The target was UPF0235 protein WQQ_16460, a bacterial protein: MSATRLRLRVSPKASSNRLVGWHGEALKLRVTAAPERGKANDAVIGLLAEALDVPRQSITLVHGETAQDKIVEIAALDDGEIKRRITAWL

The starting binder was an antibody Fv: VH: EVKLEESGGGLVQPGGSMKLSCATSGFNDNIPRVDWVRQSPEKGLEWVAEIYNKANYYATYYAESVKGRFTISRDDSKRRVYLQMNTLRAEDTGIYYCTGFHKDLRSFAYWGQGTLVTVSA VL: DVVMTQTPLSLPVSLGNQASISCRSSQSLTKKAFGKPLHWYLQKPGQSPKLLIYKASNRASGVPDRFSGSGSGTDFTLKISRVEAEDLGVYFCSQSAHVPDTFGSGTKLEIK

The predicted pose of the binder on its target:
């Protein structure tokens, strides 16, 4: 299966790691980690891996390493299954 | 108060079709979807299908055992959810419950009384 | 799919005594960010299932405090401290941590 891209809007330095909801095709989420030294990106990947029920290695940050607007690629899940698994936690 | 009431069950031959209906009332934003769950002596409780509300684009999902044969739908103006069952098999026999999934409890918080579907030659 | 194994399948009990029901899952149900979506339902004779405990340890509305749930990972327990006649029926665990939702086979609580 090809990788599926997912757009994210990430708010760092929040009180908890959580999924916020969909805004169009973008997923809004919050993490407690600070934005520097890749800590926020690690928290984002960890949160998504739990929600999507996939290994962390299945999720690759492909755009927005230092930005709040990010794009990840998710192996082994199509867009419909990603939306199902994420929406079930919202 | 949240209420669900199923109807439309009965006896049907293998290969036949049947449409179940679920009357819903009292739903709020905490119940974003309706699920059909069935119960049989052989398989116990088994999730069958789900349909989300308008805010979630009426998305539908199915168990692998029914995919391609069953269609879940809803009509918000009538406050009804339907399960169209085609190409019925003996293993589809059971009591079919309409349920409300509560997002915060992350569980089937509301259940109808159930309707019996018997698939027998 | 995640397999949910309940023990015992039948639990005879004297009224007023404690009952304990086990549920094991084939995969961990504990999520760091999302908790423990393991739930218990009671189906009384002739009725549909009713939610009893959600997220391992939370009582649903109207459920008496003699019911308690606990556990993590793959092992979960429902306890009834003093069984009453209204508690008789079949108890099911279920999980909503992994797609699709799955249920245990049930434990029938009956009078000894």
């Amino acid at each position: 299966m090809s990788a599926t891209r997912l757009r994210l809007r990430v708010s760092p330095k929040a009180s908890s790691n959580r999924l916020v909801g969909w805004h169009g095709e973008a997923l809004k989420l919050r993490v407690t980690a600070a934005p520097e030294r890749g800590k926020a990106n690690d928290a984002v990947i960890g949160l998504l891996a739990e929600a999507l029920d996939v290994p962390r290695q299945s999720i690759t940050l492909v755009h927005g390493e230092t930005a709040q607007d990010k794009i990840v690629e998710i192996a082994a899940l199509d867009d419909g299954e990603i939306k199902r698994r994420i929406t079930a936690w919202l | 108060e949240v209420k669900l009431e199923e109807s439309g069950g009965g006896l049907v031959q293998p290969g036949g079709s049947m449409k179940l209906s679920c009357a819903t009332s009292g739903f709020n934003d905490n119940i974003p979807r309706v699920d059909w769950v069935r119960q049989s002596p052989e398989k116990g409780l088994e999730w069958v299908a789900e349909i989300y509300n308008k805010a979630n684009y009426y998305a539908t999902y199915y168990a692998e055992s029914v995919k391609g044969r069953f269609t879940i739908s809803r009509d918000d103006s009538k406050r009804r959810v339907y399960l169209q069952m085609n190409t019925l098999r003996a293993e589809d026999t059971g009591i079919y419950y309409c349920t409300g999934f509560h997002k915060d409890l992350r569980s089937f918080a509301y259940w109808g009384q159930g309707t019996l579907v018997t698939v027998s030659a | 799919d995640v397999v949910m194994t309940q023990t015992p399948l039948s639990l005879p009990v004297s009224l007023g005594n404690q009952a304990s029901i086990s549920c094991r899952s084939s995969q961990s149900l504990t999520k760091k960010a999302f908790g423990k979506p393991l739930h218990w339902y009671l189906q009384k004779p002739g009725q549909s299932p009713k939610l009893l405990i959600y997220k391992a340890s939370n009582r649903a509305s109207g459920v008496p405090d003699r019911f308690s749930g606990s556990g993590s990972g793959t092992d979960f327990t429902l306890k009834i401290s003093r069984v009453e006649a209204e508690d008789l029926g079949v108890y099911f665990c279920s999980q909503s941590a992994h797609v699709p939702d799955t249920f245990g086979s049930g434990t029938k609580l009956e009078i000894k």

The site centered on two target helices, one carrying Leu47, Glu50 and Ala51, the other running from Lys83 to Trp89, with Asn17, Leu19, Asp53 and Leu90 nearby. Light CDR1 lay against the first helix and reached Trp89, while the heavy chain met the second.

Every structure and effect here comes from comparing computed interfaces, and none was measured. Each step mutated the template, meaning the best design so far. Residues are numbered sequentially along each chain, not by an antibody scheme.

## Step 1: Heavy CDR3 and light CDR1

Heavy Arg106Lys + light Lys31Tyr + light Lys32His + light Ala33Leu came first. Heavy Arg106 hydrogen-bonded to the backbone of target Ala88 and packed against Trp89. All three light residues hydrogen-bonded to target Glu50, and light Lys31 also touched Trp89 and formed a salt bridge with Asp53.

The set was predicted to be strongly deleterious and was dropped. No reliable pose emerged, leaving the individual mutations impossible to judge.

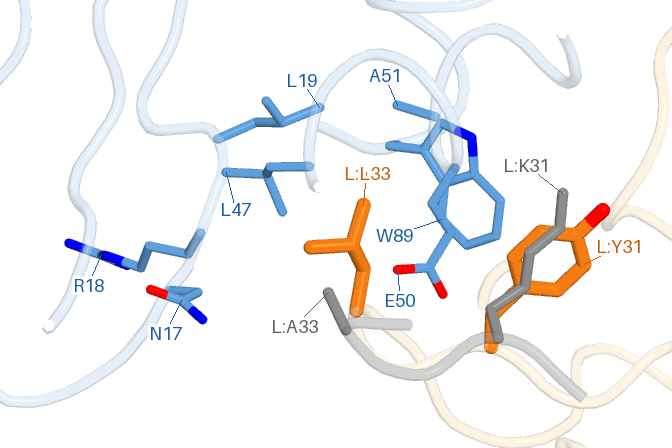
Light Ala33Leu and Lys31Tyr near target Leu47, Glu50 and Trp89, with old side chains in gray, new ones in orange and target residues in blue. These views use one predicted model apiece and draw its polar contacts as dashes; the text goes by what most predictions agree on, which may be fewer bonds.

## Step 2: Heavy position 103

Heavy Lys103Arg changed a CDR3 residue that only grazed target Leu90.

This mutation was predicted to be beneficial and entered the template. The arginine packed against Leu90, and heavy Asn56 gained contact with target Thr87. Both side chains are positively charged, so arginine's longer reach and broad, flat tip probably made the difference.

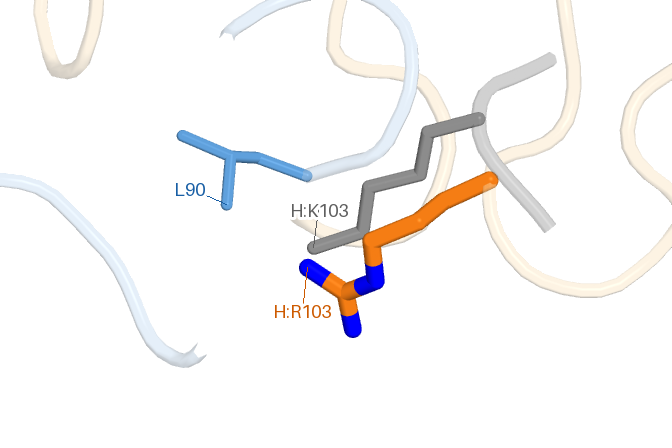
Heavy Lys103Arg beside target Leu90.

## Step 3: Both CDR1 loops

Next came heavy Pro32Tyr + light Lys32Tyr + light Ala33Val + light Phe34Leu. Heavy Pro32 brushed target Leu90, and light Lys32 and Ala33 bonded to target Glu50 through their backbones. Light Phe34 nestled among target Leu19, Leu47, Glu50, Ala51 and Trp89.

The predicted effect was deleterious, so the template stood. Heavy Tyr32 packed on Leu90 and bonded to the backbone of target Ala88. The backbone bonds to Glu50 survived, and light Leu34 added its own but missed Leu19. Leucine may have filled the patch less well, though the contacts do not clearly explain the result.

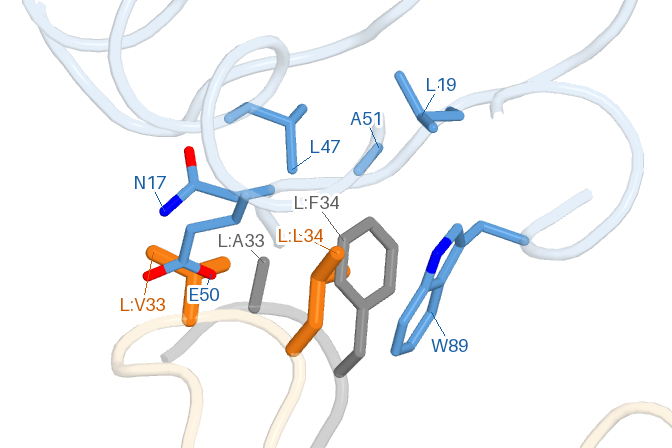
Light Phe34Leu and Ala33Val with target Leu19, Leu47, Glu50, Ala51 and Trp89.

## Step 4: Two heavy arginines

In heavy Arg33Ala + heavy Arg106Phe, the first arginine had only skimmed target Ala88, while the second bonded to its backbone and leaned on Trp89.

Together the mutations were predicted to be severely deleterious, and neither was kept. The antibody could not be placed with confidence. Removing two positive charges may have mattered, but no contacts were available to show it.

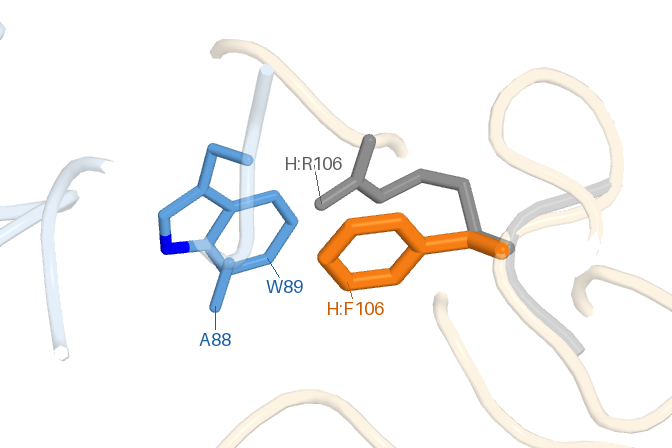
Heavy Arg106Phe near target Ala88 and Trp89, with the variant laid onto the earlier design's pose.

## Step 5: Two neighbors of target Trp89

Heavy Arg106Asn + light Phe34Ser put small polar residues in place of two large ones that packed against target Trp89.

A strongly deleterious effect was predicted, and the pair was discarded. Again there was no dependable pose. Asparagine and serine probably offered too little surface to cover the tryptophan and the hydrophobic patch beside it.

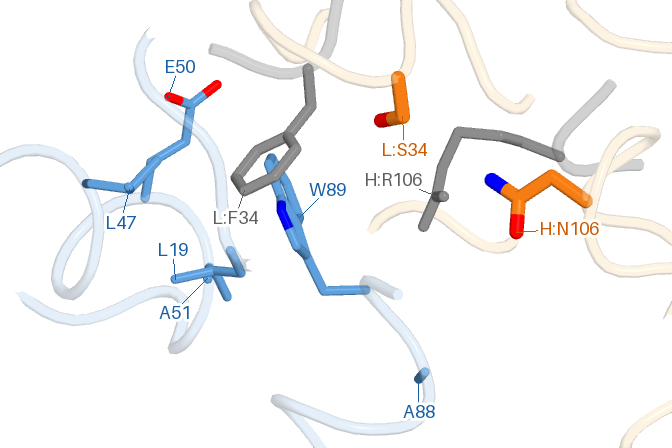
Light Phe34Ser and heavy Arg106Asn near target Leu47, Ala88 and Trp89.

## Step 6: Heavy position 106

Heavy Arg106Phe was now tried alone, replacing the residue that bonded to target Ala88 and rested on Trp89.

It was predicted to be deleterious and was left out. Phenylalanine packed against both residues but could not donate the hydrogen bond, a likely cost in this template. The milder drop suggested that heavy Arg33Ala had contributed in step 4.

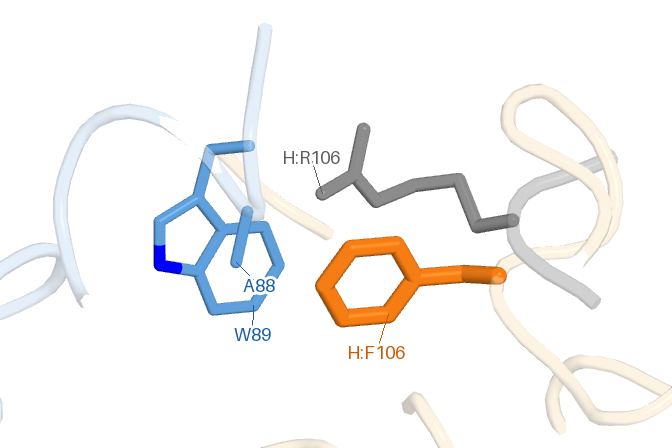
Heavy Arg106Phe with target Ala88 and Trp89.

## Step 7: Heavy CDR2 and light CDR3

Heavy Tyr57Ile + light Ala97Thr altered the rim. The tyrosine had no consistent target contact, and the alanine only brushed target Trp89.

The pair was predicted to be neutral, and the template did not change. Isoleucine stayed clear of the target and threonine remained marginal, so there was probably little to gain or lose.

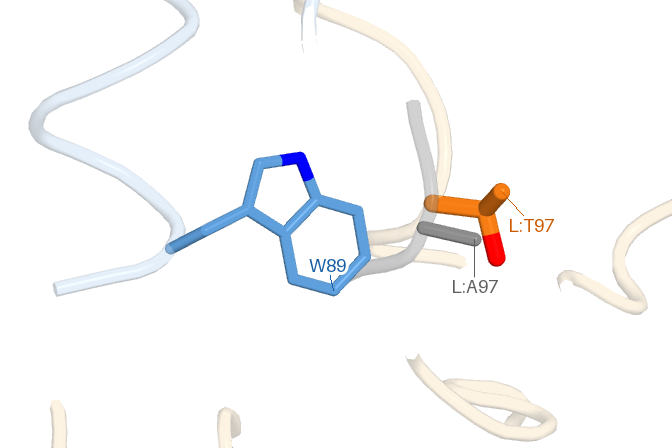
Light Ala97Thr beside target Trp89.

## Step 8: Light position 34

Light Phe34Gly removed the ring that sat among target Leu19, Leu47, Glu50, Ala51 and Trp89.

The change was predicted to be deleterious and was not retained. Glycine kept only a faint contact with Trp89, and light Pro37 lost its own packing there. The ring seemed both to cover the hydrophobic patch and to steady the loop.

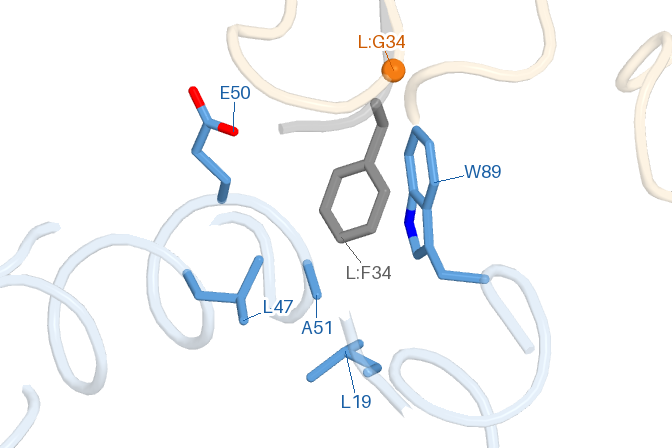
Light Phe34Gly with target Leu19, Leu47, Glu50, Ala51 and Trp89.

## Step 9: Light position 31

Light Lys31Tyr replaced the lysine that paired with target Asp53, bonded to the Glu50 backbone and packed against Glu50 and Trp89.

The prediction was deleterious, so lysine stayed. Tyrosine retained only the Glu50 packing. Light Ala97 moved against Trp89, but light His98 stopped packing on Asp53. This acidic spot apparently preferred a flexible, positive side chain to an uncharged ring.

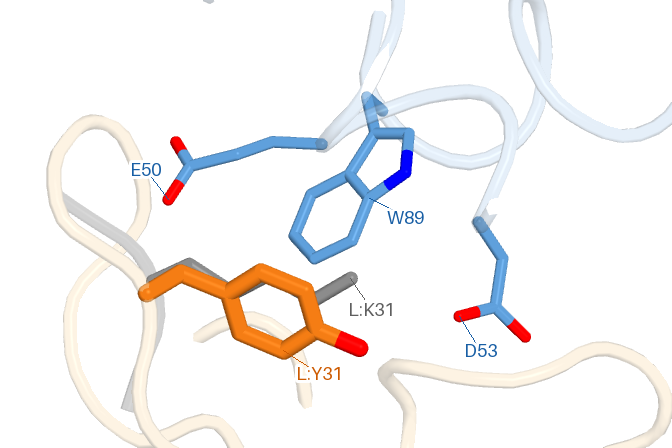
Light Lys31Tyr with target Glu50, Asp53 and Trp89.

## Step 10: Across four loops

This step combined heavy Arg33Asn + heavy Tyr57Val + light Phe34Trp + light Val99Thr. The heavy residues made little or no target contact. Light Phe34 covered the patch between target Leu47 and Trp89, and light Val99 rested on target Arg84.

The combination was predicted to be highly deleterious and was set aside. It gave no trustworthy pose. Tryptophan may have crowded the patch, but loss of heavy Arg33, as in step 4, was another candidate.

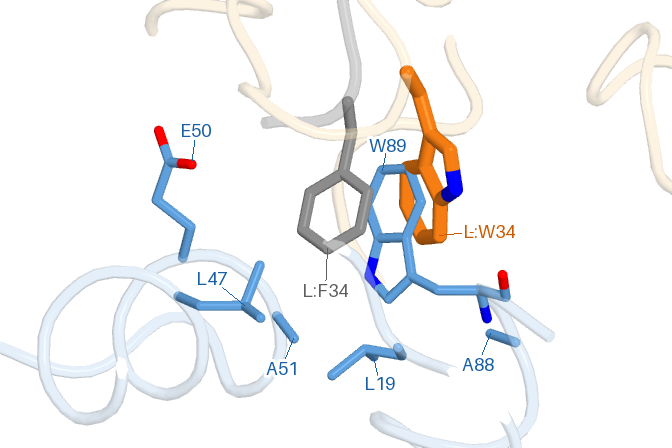
Light Phe34Trp near target Leu19, Leu47, Ala51 and Trp89, with the variant laid onto the earlier design's pose.

## Step 11: Both CDR3 loops and light CDR1

The mutations were heavy Phe101Tyr + heavy Arg106Phe + light Ala33His + light Val99Leu. Heavy Phe101 made no stable target contact, and heavy Arg106 held target Ala88 and Trp89. Light Ala33 offered target Glu50 only a backbone bond, while light Val99 touched target Arg84.

These were predicted to be beneficial, and all four joined the template. Light His33 kept the backbone bond, added another hydrogen bond to Glu50 and packed against target Asn17 and Leu47. Light Leu99 reached both Arg84 and Arg85. Heavy Phe106 lay on Trp89, which light Lys31 no longer packed against, and heavy Tyr101 stayed off the target.

Since heavy Arg106Phe had been deleterious alone, its partners probably compensated for it or changed its setting. The larger light residues were plausible contributors, though neither was tested singly.

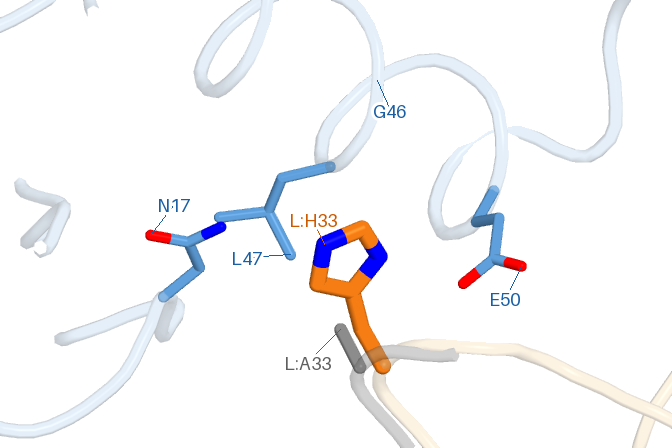
Light Ala33His with target Asn17, Gly46, Leu47 and Glu50.

## Step 12: Along the target's last helix

Heavy Asn56Leu + heavy Phe106Leu + light Ala97Tyr + light Leu99Val followed. On the target, the old residues respectively touched Thr87, packed on Trp89, grazed Asp53 and Trp89, and spanned Arg84 and Arg85.

Their joint effect was predicted to be strongly deleterious, leaving the template intact. Light Tyr97 engaged target Glu50, Asp53 and Trp89, and heavy Leu56 reached Leu90, but the pose shifted. Light Lys31 lost its salt bridge and hydrogen bond, heavy Arg103 left Leu90, and light Val99 fell short of Arg85. The bulky tyrosine may have displaced the lysine, trading established contacts for less useful ones.

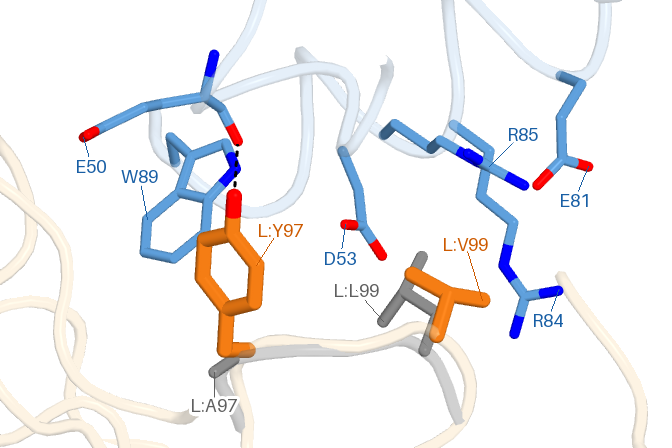
Light Leu99Val and Ala97Tyr with target Glu50, Asp53, Arg84, Arg85 and Trp89.

## Step 13: Heavy positions 52 and 106

Heavy Tyr52Trp + heavy Phe106Asp replaced the aromatic residues resting on target Thr87 and Trp89, respectively.

This pair was predicted to be sharply deleterious and went no further. Heavy Trp52 extended to target Ala88, but heavy Asp106 hardly reached Trp89, and heavy Arg103 lost Leu90. A short, charged carboxylate was probably poor cover for a tryptophan ring, although the mutations were not separated.

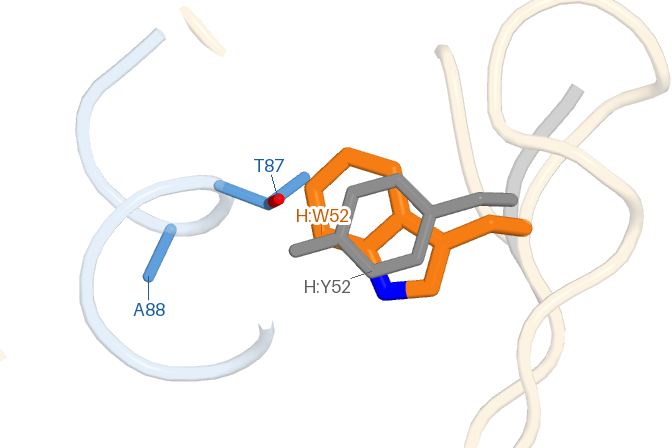
Heavy Tyr52Trp with target Thr87 and Ala88.

## Step 14: Contacts on both chains

Heavy Tyr52Arg + heavy Arg103Lys + light His33Phe + light Phe34Ile changed the heavy residues on target Thr87 and Leu90, the histidine bonded to target Glu50, and the ring between target Leu47 and Trp89.

A strongly deleterious outcome was predicted, and nothing was carried forward. No credible pose remained to inspect. Undoing step 2 and removing histidine's capacity to hydrogen-bond could both have contributed.

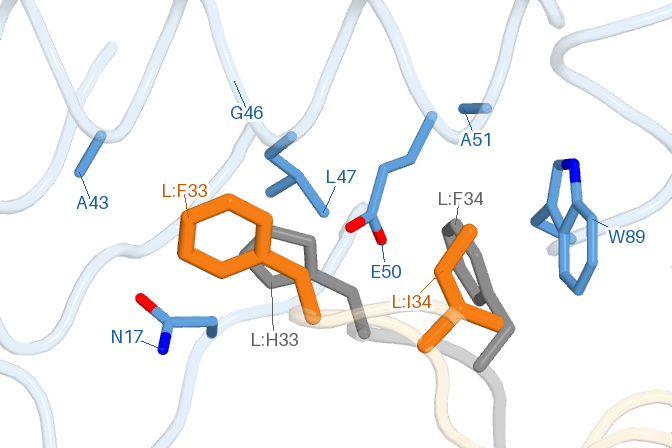
Light His33Phe and Phe34Ile near target Asn17, Leu47, Glu50, Ala51 and Trp89.

## Step 15: Two prolines

Heavy Pro32Ser + light Pro37Leu replaced one proline that brushed target Leu90 and another that packed against target Trp89.

Both entered the template, as the pair was predicted to be beneficial. Serine remained marginal, and leucine kept the Trp89 contact. Elsewhere, light Lys31 regained Trp89, light His33 packed on target Glu50 and light Leu99 reached target Ala88, while light Phe34 lost target Leu19. Removing the rigid prolines may have let the loops settle, but neither mutation could be credited alone.

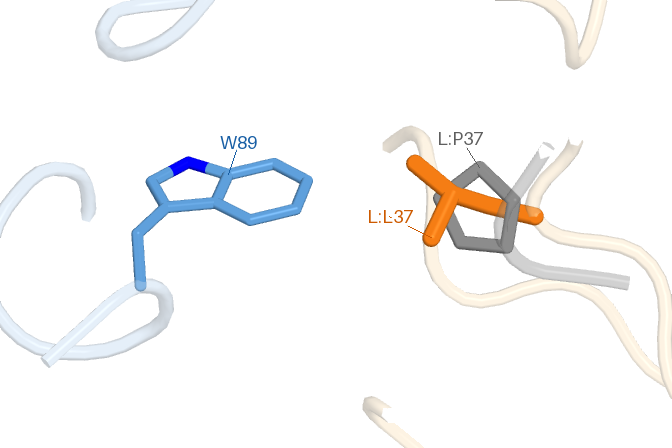
Light Pro37Leu beside target Trp89.

## The final design

The best design overall came from step 15: VH: EVKLEESGGGLVQPGGSMKLSCATSGFNDNISRVDWVRQSPEKGLEWVAEIYNKANYYATYYAESVKGRFTISRDDSKRRVYLQMNTLRAEDTGIYYCTGYHRDLFSFAYWGQGTLVTVSA VL: DVVMTQTPLSLPVSLGNQASISCRSSQSLTKKHFGKLLHWYLQKPGQSPKLLIYKASNRASGVPDRFSGSGSGTDFTLKISRVEAEDLGVYFCSQSAHLPDTFGSGTKLEIK

It carried heavy Pro32Ser + Phe101Tyr + Lys103Arg + Arg106Phe and light Ala33His + Pro37Leu + Val99Leu. Its interface was confidently modelled, and the changes together were predicted to be strongly beneficial relative to the start.

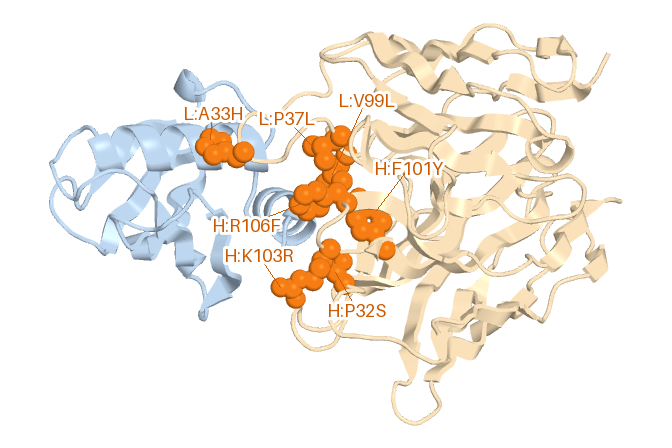
The final complex, with the target in pale blue, the binder in pale orange and side chains that differ from the start as orange spheres.

## What this target wants

The predictions favored large, hydrophobic cover around target Trp89 and Leu47, supplied by light Phe34, light Leu37 and heavy Phe106. The last was context-dependent, since arginine did better in the direct comparison. At target Glu50 and Asp53, they favored hydrogen bonding and positive charge, from light Lys31, light His98 and the light CDR1 backbone. Single mutations gave the clearest support to light Lys31, light Phe34 and heavy Arg103, which packed on target Leu90.

With less certainty, they favored histidine at light 33 and leucine at light 99, the latter lying along target Arg84 and Arg85. Heavy Tyr52 and Asn56 on target Thr87, and heavy Tyr61 on Arg84, completed the interface.

The predictions argued against stripping the ring from light 34 or swapping light Lys31 for tyrosine. Combined mutations also cautioned against small polar residues at heavy 106, replacing heavy Arg33, and bulk at light 97, where new contacts came with the loss of the salt bridge to target Asp53.